The target is a P-loop containing nucleoside triphosphate hydrolase protein from Pentapetalae.

Target sequence: MIAVIVAMKGHPGTGKSTIAEAIATSLRCPLLDKDDIRDATLSLSSATSTSALNDLSYDALWRIAATQIRLGLSVVLDSPLSRRHHLDRILTIAGNHSVFIVECRPSDLDEWRRRLERRGAEEGGGHKPATWQDLERLLEVYGGCSEYDVGEVPRLVVDTTGPGGIHGVLSSVMEFIDLHRARAHAHHQQL

Starting binder: MSSERLRELAEELLELLEEHEDDDLDPESQWYIMLDVIKKAGMSLEERFEFWRIFDEVRAEKRQ

Modelled complex:
């Protein structure tokens, strides 16, 4: 199998991390979670700016991802992918390897709210929105910055609030990846 | 915690965000600043709801 990058995209509470874990399990490849890295920097918050720590966490994510690709390992990147330059960095890391975007976008807002608030009640939210009002604030702050054009990068939009649940979403994702891996392989063999 | 304390935190958050306006602070970092205030204060989910309401009031007052 030719190594690939699966880049997650989406807002908190959309089921993105659950799907990311399932993809990495199915591919038997590393999952790199930007939030794990950012959380490790929290003890430095009094020593440097929030922006610098966020940049550091992305730089670490990119360096680790590049190592996996160099070693011939696929990788799942779990980040919001909220800015175009993040995608540009992923494309640079991938080089000739394929990049696939899996975007989690719930269509059932009542179910999205229920899931978000249930998680918040059980876990306290951490660094993620814990209430629907938290999410609305996050979306206001983002101001649509995540809605950039991904160009020709293959992108599958999935709805984790749909009737098929997580299993249905995972099946769709794996079919998407397999199809585009097959297309990428055929393209490289064109001489 | 009291509504008075939540208002103090909301004013502190607004000042923190205003201090970074000229630094071209990205949206993700803005959100982390907001979360940091909430987490350090130990806000319950109900207090978060009230906090955001108060924050909107404070922000509207400063725009006048």
């Amino acid at each position: 199998m030719i190594a690939v990058i699966v880049a997650m995209k989406g807002h908190p509470g959309t089921g993105k991390s659950t799907i990311a874990e399932a993809i990495a399990t199915s591919l038997r490849c590393p999952l790199l979670d930007k939030d794990d890295i950012r959380d490790a920097t929290l003890s430095l918050s009094s020593a440097t700016s929030t922006s610098a720590l966020n940049d550091l966490s992305y730089d670490a994510l990119w360096r680790i991802a590049a190592t996996q690709i160099r070693l011939g390992l696929s990788v799942v990147l779990d980040s919001p992918l909220s800015r175009r330059h993040h995608l540009d960095r992923i494309l640079t890391i991938a080089g000739n390897h394929s990049v696939f975007i899996v975007e989690c976008r719930p269509s059932d807002l009542d179910e999205w709210r229920r899931r978000l608030e249930r998680r918040g009640a059980e876990e306290g939210g951490g660094h993620k929105p814990a209430t629907w009002q938290d999410l609305e604030r996050l979306l206001e702050v983002y101001g649509g910055c995540s809605e950039y054009d991904v160009g020709e990068v293959p992108r599958l939009v999935v709805d984790t609030t749909g009737p098929g649940g997580i299993h249905g979403v995972l099946s769709s994702v794996m079919e998407f990846i397999d199809l585009h891996r097959a297309r990428a392989h055929a393209h490289h063999q064109q001489l | 915690m009291s509504s008075e304390r939540l208002r103090e935190l909301a004013e502190e958050l607004l000042e923190l965000l205003e201090e970074h306006e000229d630094d071209d602070l990205d949206p993700e970092s803005q959100w982390y600043i907001m979360l940091d205030v909430i987490k350090k204060a130990g806000m319950s989910l109900e207090e978060r709801f009230e906090f955001w309401r108060i924050f909107d009031e404070v922000r509207a007052e400063k725009r006048q």

All the structures and binding effects here come from calculation rather than experiment.

## Step 1: Positions 28, 32 and 48

We begin with E28->Q, Y32->W and R48->E in the binder, and the result is predicted to bind far worse than the start, our first reference. Originally, E28 forms a salt bridge with target K34, Y32 hydrogen-bonds to that same lysine, and R48 pairs with target D134. The variant cannot be placed reliably. Neutralizing one charge and reversing another may be responsible, but we cannot separate the edits.

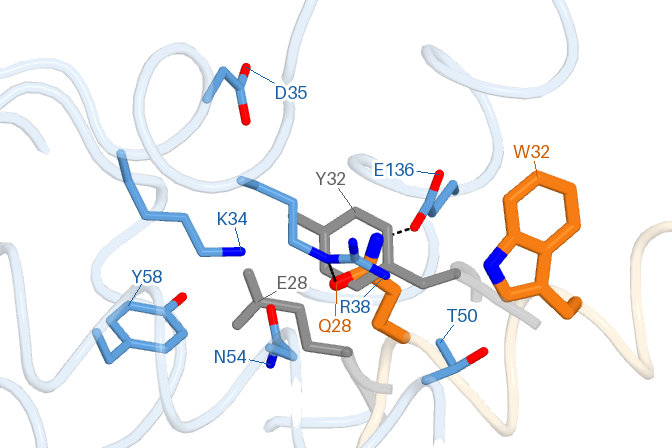
E28->Q and Y32->W near target K34, N54 and Y58, with old side chains gray, new ones orange and target residues blue. Here and below, any dashes link polar atoms that lie close in one sampled model; the text goes by what most predictions agree on, which may be fewer bonds.

## Step 2: Positions 27 and 40

P27->M with K40->S is strongly disfavored by the calculation. In the binder's second helix, P27 rests against target V141, Y142 and C145, while K40 has no lasting partner. No dependable complex emerges, so suspecting the lost proline is only an inference.

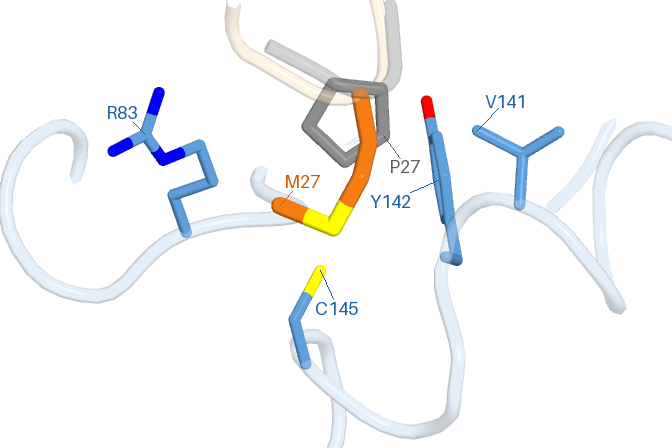
P27->M beside target R83, V141, Y142 and C145.

## Step 3: Positions 28 and 31

Next, E28->R and W31->Y together are expected to hurt badly. The binder's W31 lies across target P129, D134, R137 and L138. Tyrosine offers less surface, and arginine at 28 could repel target K34, though the variant's placement is too uncertain to confirm either idea.

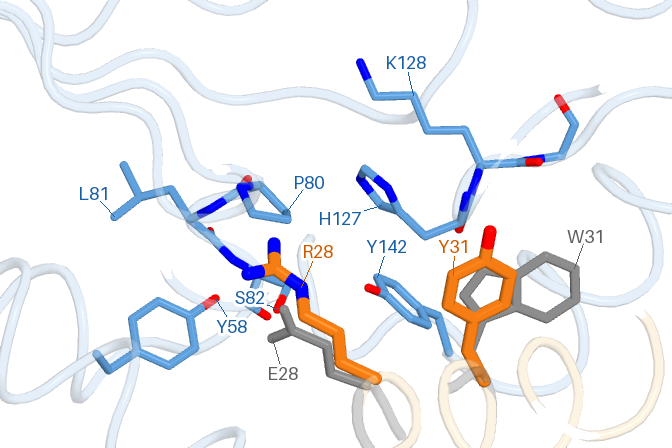
W31->Y and E28->R laid onto the earlier pose, near target Y58, H127 and P129.

## Step 4: Position 35

L35->M alone is predicted to bind better, and becomes the reference. Both side chains touch target H127 from the second helix, and binder F55 loses its contact with target R137. Flexible methionine may fit the histidine more comfortably, but the contacts do not explain the gain.

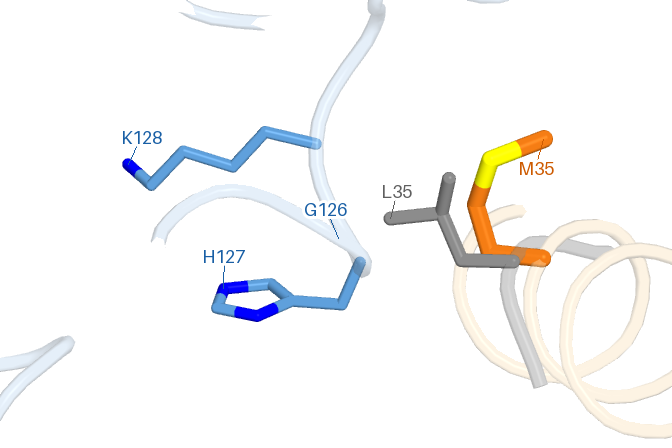
L35->M beside target G126, H127 and K128.

## Step 5: Position 25

With L25->F, predicted binding is about the same, so we keep leucine. It only grazes target S51 from a binder loop, and phenylalanine finds no consistent partner. Binder P27 picks up a contact with target R83, to no evident benefit.

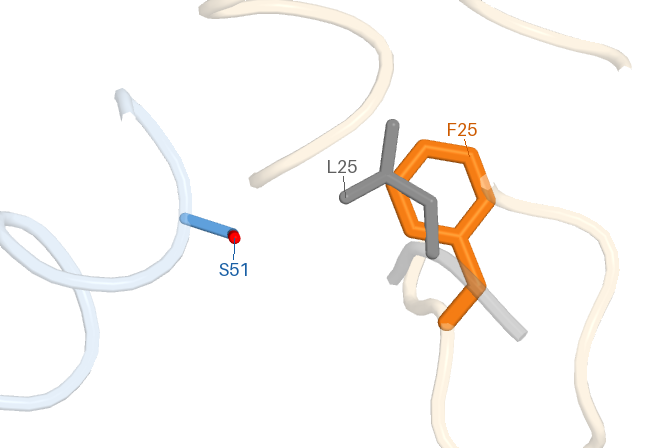
L25->F near target S51.

## Step 6: Positions 28, 32 and 45

The calculation strongly disfavors E28->M, Y32->K and L45->Y together. In the reference, E28 and Y32 both engage target K34, and L45 touches target T131. We get no trustworthy new arrangement, but methionine cannot keep the salt bridge, and lysine would bring positive charge toward target K34 and R38.

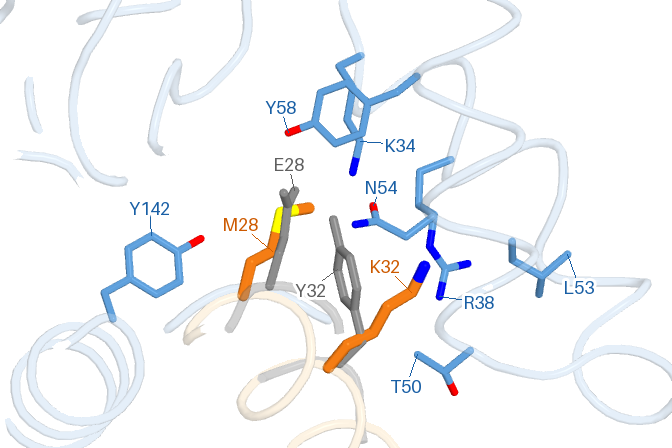
E28->M and Y32->K laid onto the earlier pose, near target K34, R38, N54 and Y58.

## Step 7: Positions 27, 49 and 52

Combining P27->V, F49->L and W52->F gives a design predicted to bind far worse. In the binder's third helix, F49 and W52 lean on target Q133, and W52 also hydrogen-bonds to target D134, which phenylalanine's ring cannot do. With the proline gone too and no reliable pose, the blame stays unassigned.

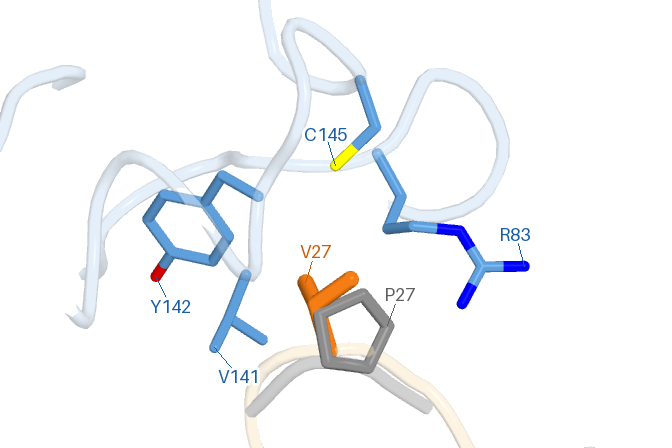
P27->V near target R83, V141, Y142 and C145.

## Step 8: Positions 45 and 49

L45->N with F49->D is expected to help, and both join M35 in the reference. Asparagine keeps leucine's contact with target T131. Aspartate still touches target Q133 and adds a hydrogen bond to T131, despite the like charge of target D134 nearby. Polar side chains seem to suit this polar patch, though neither edit is tested alone.

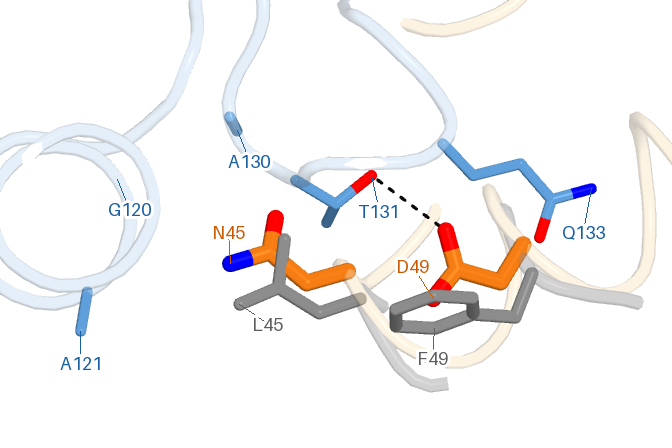
L45->N and F49->D near target G120, T131 and Q133.

## Step 9: Position 56

Now take D56->Q, which is predicted to bind worse. The binder's aspartate forms a salt bridge with target R137. Glutamine still reaches that arginine but is neutral, suggesting that the charge matters beyond simple contact.

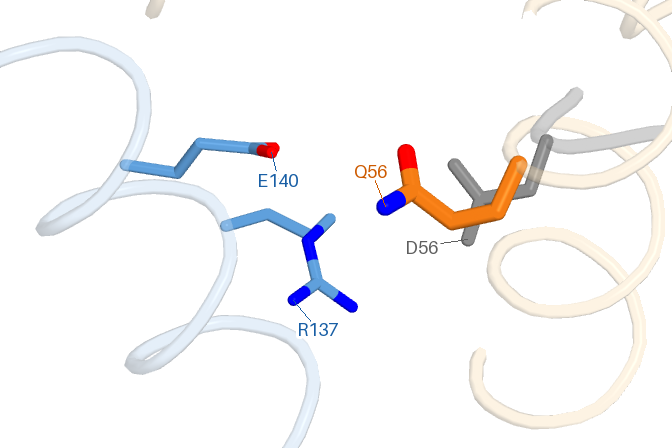
D56->Q beside target R137 and E140.

## Step 10: Positions 29, 34 and 39

S29->V, M34->Y and K39->R are favored by the calculation, and all enter the reference. Where serine met only target S51, valine also reaches T50 and N54. Tyrosine keeps methionine's contact with target V141 and adds R137, while arginine settles against target L42, which lysine merely brushed.

Elsewhere, binder D26 trades an unfavorable neighbor, target D55, for a salt bridge with target R83, and binder D36 gains a hydrogen bond to target T50. Fuller packing and better charge pairing probably both contribute, and the credit belongs to the group.

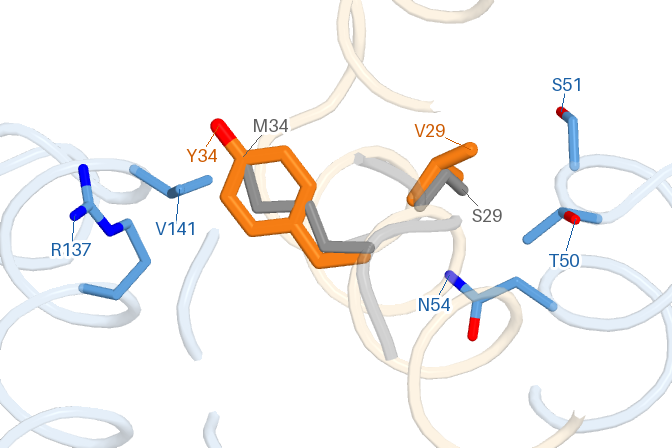
S29->V and M34->Y with target T50, S51, N54, R137 and V141.

## Step 11: Positions 20 and 30

H20->R plus Q30->V is expected to hurt greatly. Position 20, previously without a steady partner, now skims target S51. Q30 lay against target V141, whereas valine meets target L138, L139 and Y142 as the binder shifts. The bridge from binder E28 to target K34 is lost, as is the hydrogen bond from binder D36 to target T50.

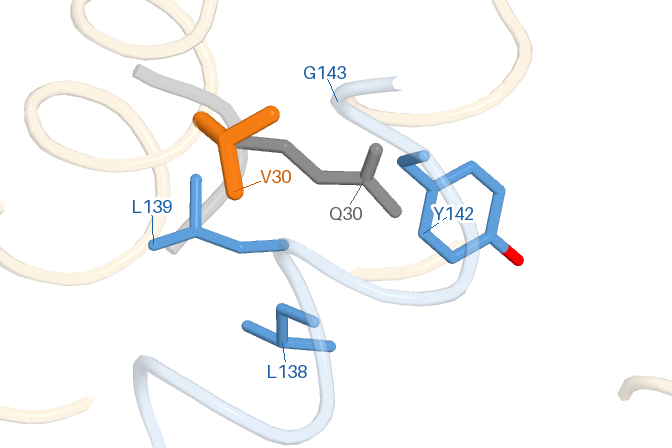
Q30->V near target L138, L139 and Y142, with the old binder laid onto the new pose.

## Step 12: Positions 19 and 20

E19->A with H20->R leaves predicted binding essentially unchanged, and the reference stands. Both sit in the binder's first helix, where neither original residue holds the target, and the arginine only brushes target T50. This points toward Q30->V as the trouble in step 11.

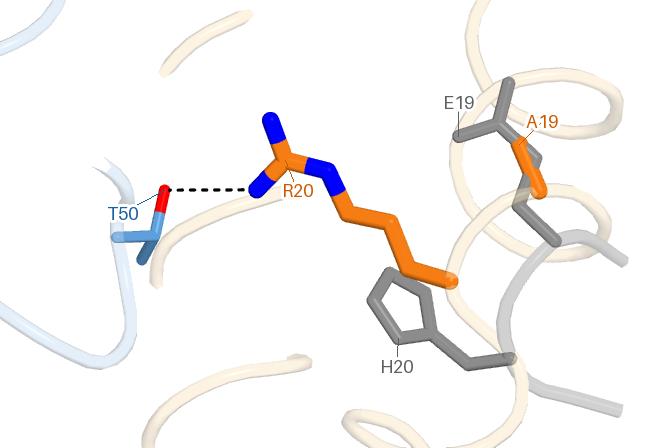
H20->R and E19->A with target T50.

## Step 13: Position 30

On its own, Q30->V is strongly disfavored. Again the side chain leaves target V141 for L138 and the binder moves. Binder P27 loses target V141 and Y142, and binder D26 loses target R83. This edit is therefore sufficient for the predicted damage, perhaps because short, branched valine fits poorly where glutamine lay.

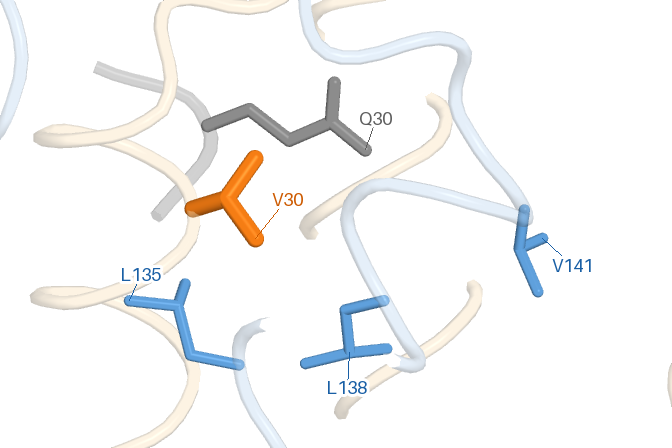
Q30->V among target L135, L138 and V141.

## Step 14: Positions 11 and 36

With E11->N and D36->N, the design is predicted to bind far worse. Binder E11 has no stable target contact, while D36 hydrogen-bonds to target T50. The variant has no convincing placement. Since asparagine can also hydrogen-bond, the contacts leave this partly unexplained; the lost negative charges may matter.

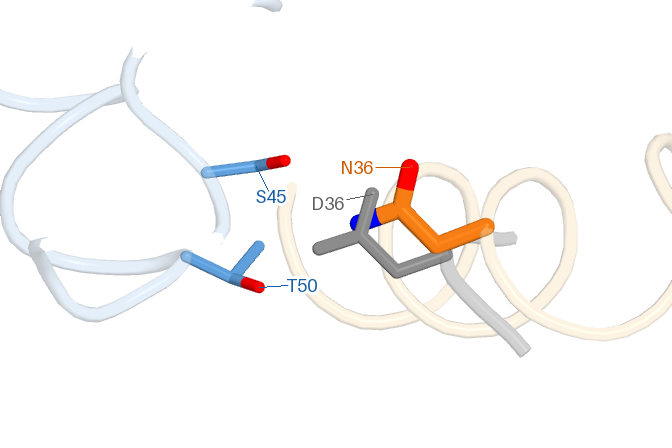
D36->N near target S45 and T50.

## Step 15: Position 27

P27->F is expected to hurt severely. Proline fitted against target V141, Y142 and C145; the larger ring reaches target H11, L135, L138, L139 and Y142 in a shifted pose. New hydrogen bonds form, but binder D26 and E28 lose their salt bridges. Extra local contact apparently cannot repay that displacement.

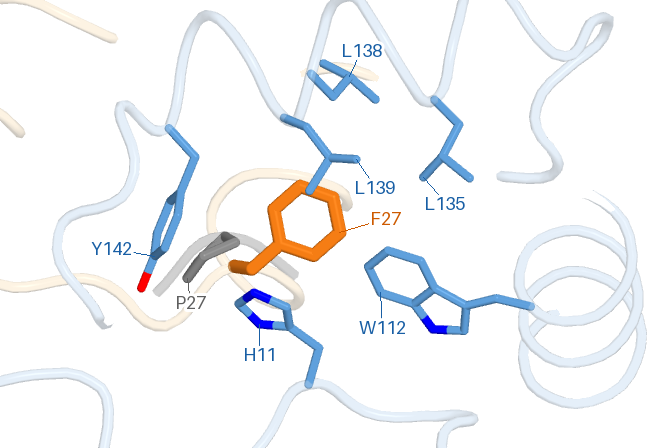
P27->F near target H11, L135, L138 and Y142, with the old binder laid onto the new pose.

## Step 16: Positions 33 and 48

The pair I33->Y and R48->Y is heavily disfavored by the calculation. Binder position 33 touches target T50 either way. At 48, the salt bridge to target D134 becomes a hydrogen bond, while binder N45 loses its contact with target T131 and D49 its hydrogen bond there. The missing charge is a plausible cause, though it is not isolated.

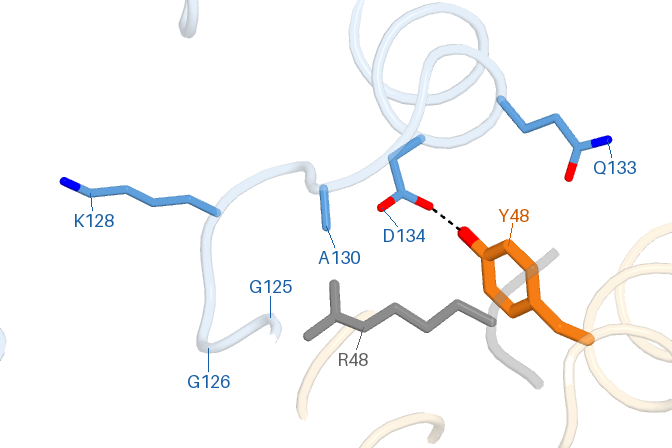
R48->Y near target G125, Q133 and D134.

## What the target wants

The best design is the reference from step 10, predicted to bind far better than the start. It carries S29->V, M34->Y, L35->M, K39->R, L45->N and F49->D.

Final binder: MSSERLRELAEELLELLEEHEDDDLDPEVQWYIYMDVIRKAGMSNEERDEFWRIFDEVRAEKRQ

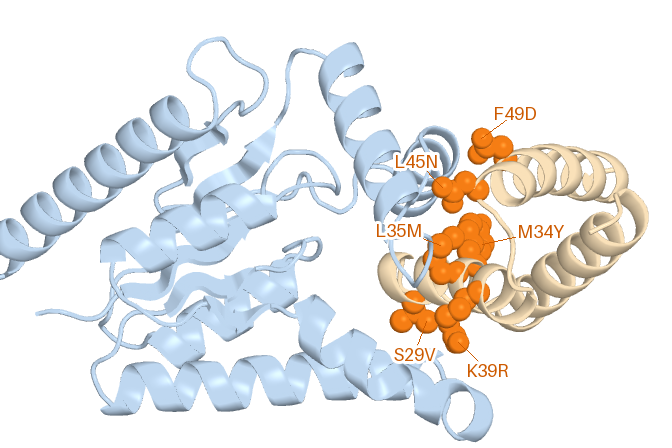
The final complex, with the target pale blue, the binder pale orange and side chains changed from the start as orange spheres.

The predictions favor an interface carried by the binder's second and third helices, with well-matched charges. Acids at binder positions 26, 28 and 56 face target R83, K34 and R137, respectively, and arginines at 48 and 59 face target D134 and E140. Of these, only position 56 is tested alone.

Around those pairs, they favor keeping compact P27 and glutamine at 30 against target V141, the large hydrogen-bonding aromatics W31, Y32 and W52, and D36 beside target T50. Methionine is preferred to leucine at binder position 35. The binder's V29, Y34 and R39 are favored as a group that broadens packing, and N45 and D49 as a small polar pair near target T131.

They argue against removing or reversing the paired charges, placing bulk at 27 or putting valine at 30. The edits tried at peripheral positions 19, 20 and 25 offer little, and added contacts are favored only where the binder keeps its pose and its salt bridges.